Designing a nanobody against a polyketide cyclase/dehydrase

The site on this polyketide cyclase/dehydrase posed a problem of fit. It was largely hydrophobic, a leucine-rich patch of helix, strand and loop whose polar features were an arginine, a threonine and the backbone itself. A binder had to cover that greasy surface without stranding its own polar groups away from water. All structures and binding effects described here were predicted by computation, and none was measured in a laboratory.

Target sequence: MKEIYTEIEINAPAGAVWSMLTDFDRFPQWNPFMKRFSGNLQEGAKLEIFINPPNSRGMTIKPEILEYEPGKKLRWLGVLGVRRLFDGEHSWTTEEINEDKTLFIQKEVFTGLLVPLGSGLLKNTATGFEMMNQALKEETEKEQ

Starting nanobody sequence: EVQLVESGGGLVQAGGSLRLSCVASGINVEDDILAWYRQPPGNERDWVATINKDTLKYADSVKGRFTVSRDNAKNTLYLQMNSLEPEDTATYYCWDLYTNIWGQGTLVTVSS

Folding the sequences together gives this model.
Amino acid sequence: MKEIYTEIEINAPAGAVWSMLTDFDRFPQWNPFMKRFSGNLQEGAKLEIFINPPNSRGMTIKPEILEYEPGKKLRWLGVLGVRRLFDGEHSWTTEEINEDKTLFIQKEVFTGLLVPLGSGLLKNTATGFEMMNQALKEETEKEQ
Amino acid sequence: EVQLVESGGGLVQAGGSLRLSCVASGINVEDDILAWYRQPPGNERDWVATINKDTLKYADSVKGRFTVSRDNAKNTLYLQMNSLEPEDTATYYCWDLYTNIWGQGTLVTVSS
């Protein structure tokens, strides 16, 4: 089991951050990590995400939503190959610090037989999280 | 465009051998993590083997009987299957971890 955990403080209300996170049609314009993202936000629904961190060809995944709390949390399960070989539980969480400041947390827990072989993929994913977090901060703050 | 094309499947007698090929385009088999899976009739896909540079891993059910190798000049992944048993009957797929792309599969039938 391996984990990637990132956080960033965004100088904007939690609602503004969440609105930017869920305006998926705009992702190709600002998101350097998830360059396309679509799907209905409902537990059990399938998403479609094109993940393309730097130094990577990118991949399309069709994860299943495990948890959706509107305005607060989205968590999903991505499966590469078949279950239990390379699974990623990915989450976005927004936490209000105050009326004008929000903590955004992006986390993924990797499990499966092949995870020890995928250290390069994990490194690229971690870099992608940091780039996305910074881009989200910049895009959201610019619109405040 | 990334493509994986499996070949070499067919009908073989129990105890026999067969070599499967997976020709890749759009990726380099040398640089990627590649795997063989199989789907027995009426069942889910099962992992068979993985190759990552110098590291080979095998499912317990095939260890000692199956060997994964690759030919980087031909950009091809191989699965050498020896001592085949009827339980090895399945459609065999190759798969690339970094792109999550599957081939279309090749059918292996092992008769008793």

Numbering ran sequentially along each chain and did not follow an antibody scheme. In the starting design, which served as the first lead, the nanobody's framework residues Y37 and W47 together covered target V82, L85, L113 and L114. CDR1 and CDR2 reached target R57, L114 and L117, while CDR3 lay against target L80, G81 and F86.

1. The mutation Y98G removed a CDR3 side chain that only grazed target G58, M59, G120 and L121. Computed binding was essentially unaltered, and the starting design remained the current lead. Glycine kept faint contact with target G58 and M59, and the result suggested that the ring added little net benefit in this design.

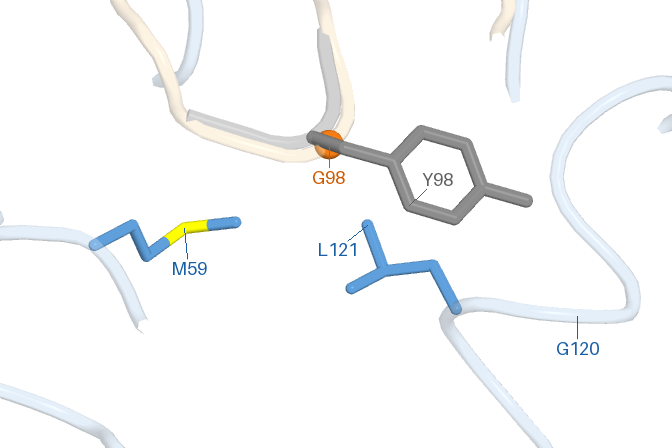
Y98G is shown with the old side chain in gray, the new residue in orange, and target M59, G120 and L121 in blue. In every panel, a dashed line is a polar contact in that particular model; the text goes by what most predictions agree on, which may be fewer bonds.

2. L97A shortened a CDR3 leucine that rested against target L80 and F86. The prediction flagged a possible large loss of affinity, and the mutation was dropped. The complex could not be modelled reliably, but a methyl group was probably too small to cover those two hydrophobic side chains.

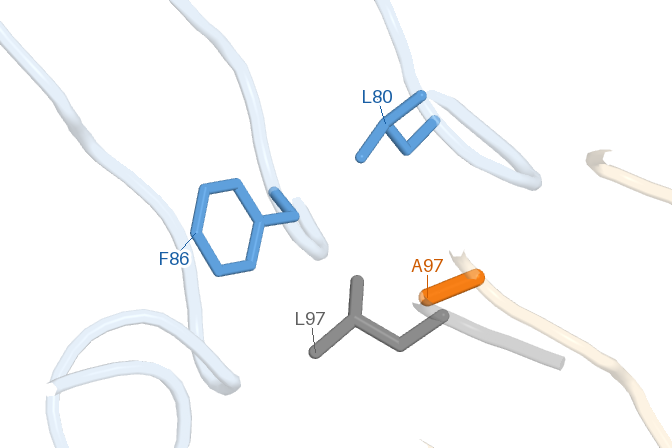
L97A is shown beside target L80 and F86.

3. N100L replaced a CDR3 asparagine that lay against target L80 and hydrogen-bonded to the backbone of target G81. This variant was predicted to reduce affinity, so asparagine stayed. No dependable structure emerged. Leucine had a similar size but no side-chain hydrogen bonding, which may have mattered beside the target's backbone.

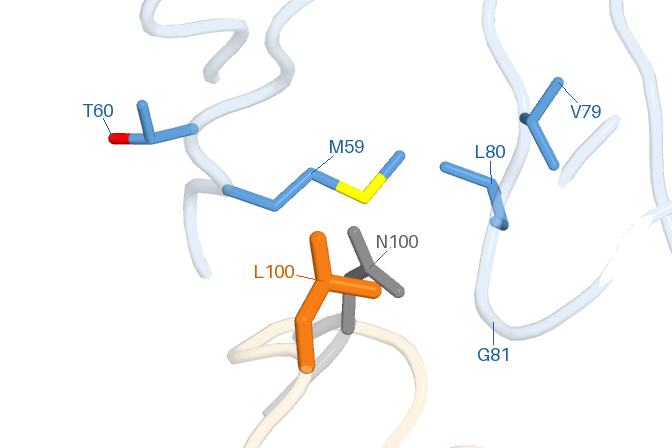
N100L is shown with target M59, T60, V79, L80 and G81.

4. Y98I put a branched aliphatic residue in place of the CDR3 tyrosine that skimmed target G58, M59, G120 and L121. Computed binding was weaker, and the current lead stood. No trustworthy arrangement was found to explain why. Since glycine had been tolerated, isoleucine's shape was a likelier cause than the missing ring.

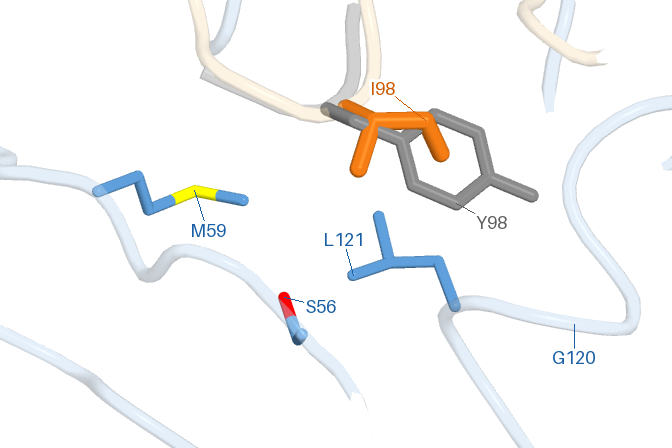
Y98I is shown with target S56, M59, G120 and L121.

5. N52H changed a CDR2 asparagine that made only glancing contact with target L117. The prediction flagged a possible affinity gain, and this candidate became the current lead. Histidine touched L117 just as lightly, while binder N100 lost its hydrogen bond to target G81. These contacts did not explain the improvement.

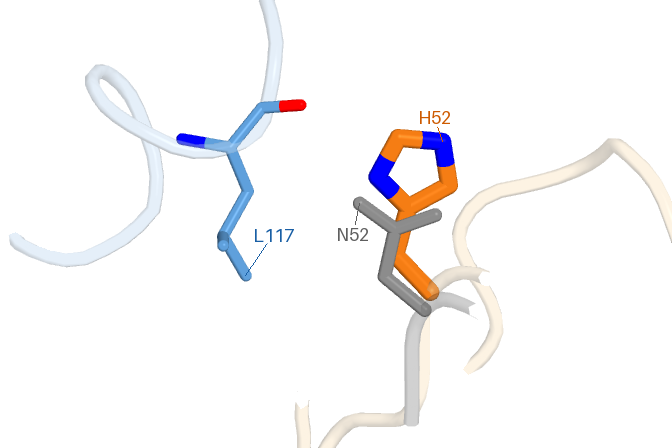
N52H is shown beside target L117.

6. W95H exchanged a bulky CDR3 tryptophan, pressed against target L80 and G81, for a smaller and more polar ring. This variant was predicted to enhance affinity greatly, and the current lead now carried both N52H and W95H. Histidine only brushed the same two residues, so added contact at this position was not the reason. Removing bulk may have let the surrounding loop settle more favorably.

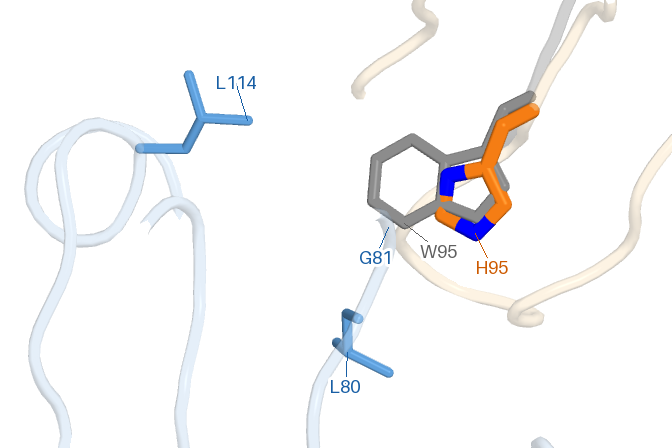
W95H is shown with target L80, G81 and L114.

7. Y98S replaced the CDR3 tyrosine, which in the current lead sat firmly against target L121. Computed binding was much weaker, and tyrosine was kept. Serine only grazed target G58 and M59. At target R57, binder I27 gained contact and D32 formed a salt bridge, while G26 lost its backbone hydrogen bond. The ring had perhaps become useful once it engaged L121, which would fit its being dispensable in the starting design.

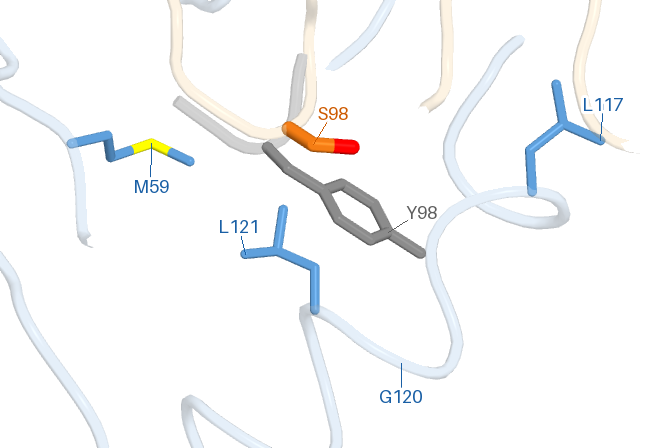
Y98S is shown with target M59, L117, G120 and L121.

8. N100Q lengthened the CDR3 asparagine, which now lay against target M59 and L80 and hydrogen-bonded to the backbone of target T60. The prediction flagged a possible large affinity loss, and the candidate was set aside. Glutamine kept both packing partners but bonded to the backbone of target G81 instead. Target R57 again traded its bond with binder G26 for a salt bridge with D32. The reach of the amide seemed to matter as well as its chemistry.

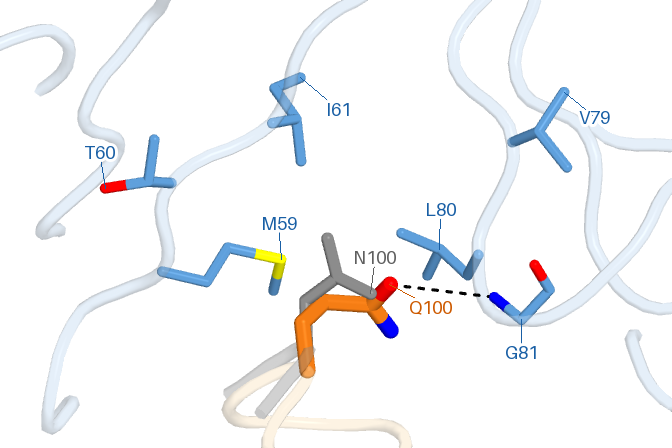
N100Q is shown with target M59, T60, I61, V79, L80 and G81.

9. N100V placed a small branched hydrophobe where that asparagine met target M59, T60 and L80. This variant was predicted to reduce affinity sharply and was not carried forward. Its placement on the target was uncertain, but valine's inability to supply the hydrogen bond was a plausible cause.

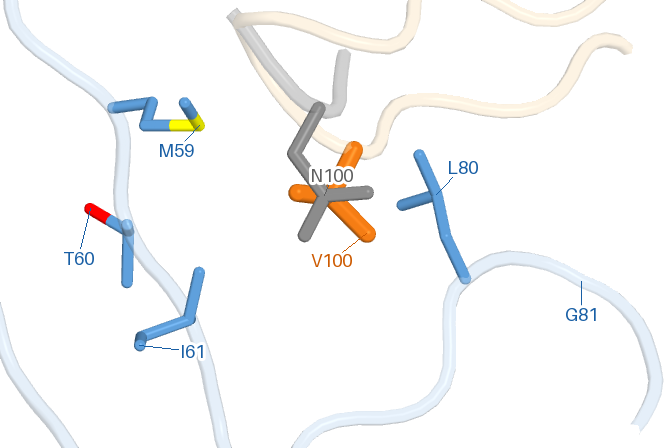
N100V is shown with target M59, T60, I61, L80 and G81.

10. I27F enlarged a CDR1 isoleucine that scarcely reached target R57. Computed binding was about the same, so the current lead was unchanged. Phenylalanine lay against R57, binder D32 formed its salt bridge, and binder H52 closed onto target L117, but the G26 hydrogen bond was lost. The gains and the loss may have cancelled.

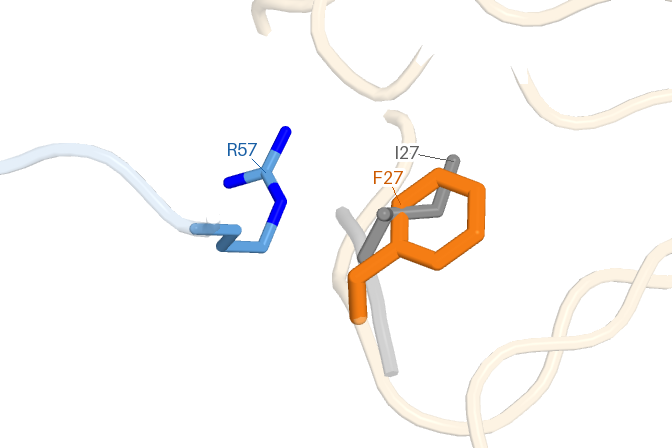
I27F is shown beside target R57.

11. N100D put a carboxylate in place of the CDR3 amide that contacted target M59 and L80 and the backbone of T60. The prediction flagged a possible steep fall in affinity, and asparagine was retained. There was no reliable structure to inspect. Aspartate matched asparagine's shape, so the likely costs were a lost hydrogen-bond donor and a charge beside hydrophobic residues.

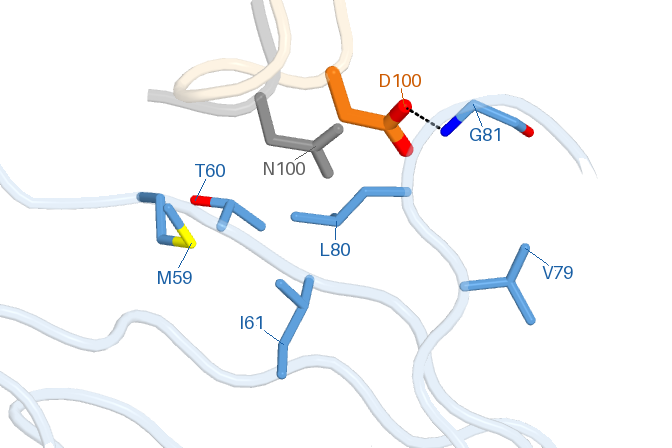
N100D is shown with target M59, T60, I61, V79, L80 and G81.

12. T99S removed a methyl group from a CDR3 threonine that leaned on target R57. This variant was predicted to be roughly neutral for affinity and was not adopted. Serine made only light contact with target R57, G58 and M59. Binder I27 moved against R57 and D32 formed a salt bridge with it, possibly making up the difference.

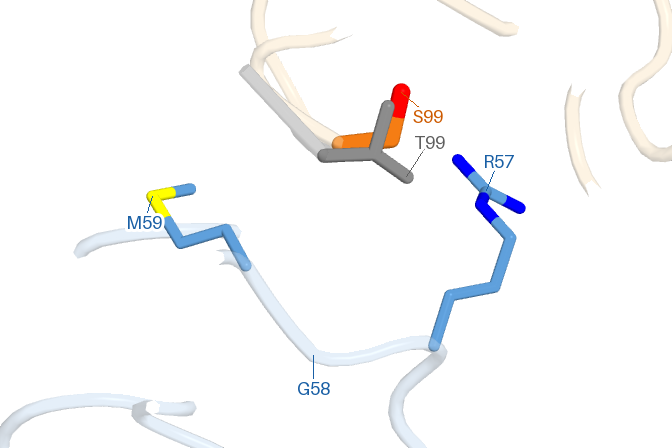
T99S is shown with target R57, G58 and M59.

13. I27R introduced a positive charge where the CDR1 isoleucine lightly touched target R57. Computed binding was far weaker, and the current lead stood. The two arginines lay against each other, binder D32 and Y98 also engaged R57, and the G26 hydrogen bond disappeared. Because I27F had lost the same bond without a net penalty, repulsion between like charges was the likelier cause.

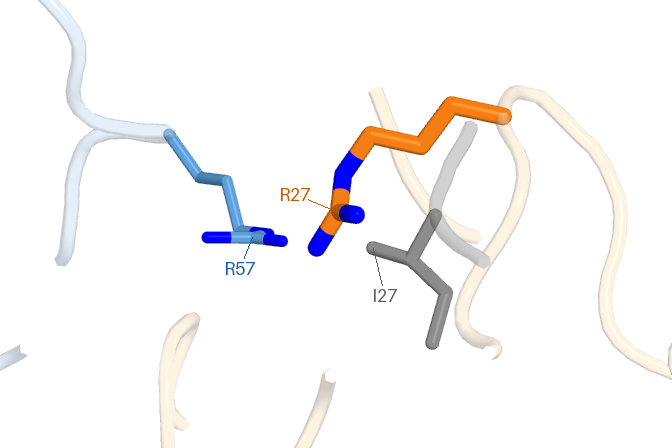
I27R is shown beside target R57.

14. L97I shifted the branch point of the CDR3 leucine that covered target L80 and F86. The prediction flagged this as possibly making no difference to affinity, and leucine stayed. Isoleucine held target F86 and exchanged L80 for L114, while binder I27 and H52 settled against target R57 and L117, respectively. Together with L97A, this suggested that hydrophobic bulk mattered more here than exact shape.

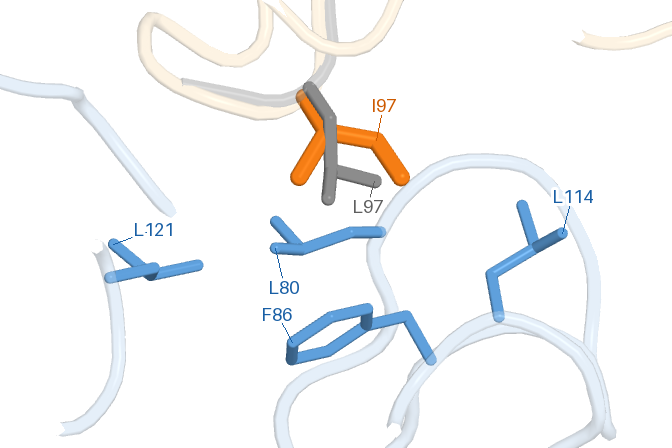
L97I is shown with target L80, F86, L114 and L121.

15. N100F substituted an aromatic ring for the CDR3 asparagine beside target M59, T60 and L80. This variant was predicted to reduce affinity greatly and was discarded. No convincing complex was obtained. The ring could not have made the side-chain hydrogen bond and may also have been too large.

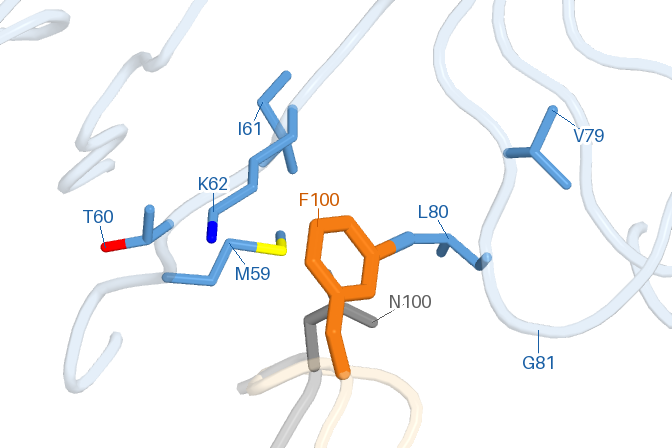
N100F is shown with target M59, T60, I61, K62, V79, L80 and G81.

The best design overall was candidate 6, which carried N52H and W95H. It was predicted to bind far better than the starting nanobody, and its interface was modelled with confidence.

Final nanobody sequence: EVQLVESGGGLVQAGGSLRLSCVASGINVEDDILAWYRQPPGNERDWVATIHKDTLKYADSVKGRFTVSRDNAKNTLYLQMNSLEPEDTATYYCHDLYTNIWGQGTLVTVSS

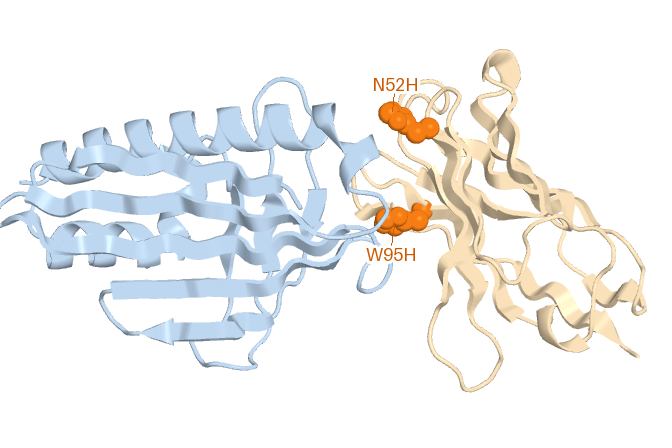
The whole final complex is shown with the target in pale blue, the binder in pale orange, and the N52H and W95H side chains as orange spheres.

The predictions favored a binder that combined broad hydrophobic cover with one precisely placed amide. In CDR3, that meant leucine or isoleucine at 97 against target F86, tyrosine at 98 against target L121, and asparagine at 100 bonding to the backbone of target T60. Histidine was favored at binder positions 52 and 95, although its sparse contacts left the reasons uncertain. Binder Y37, W47 and W102 covered the target's loops, and I33, T50, T55 and K57 met target L114 or L117, but none of these was varied.

The predictions argued against shrinking binder position 97 to alanine, placing isoleucine or serine at 98, keeping tryptophan at 95, or giving 100 a longer, hydrophobic or acidic side chain. Around target R57, they tolerated uncharged substitutions and showed no net reward for extra contacts, but they strongly disfavored a neighboring arginine.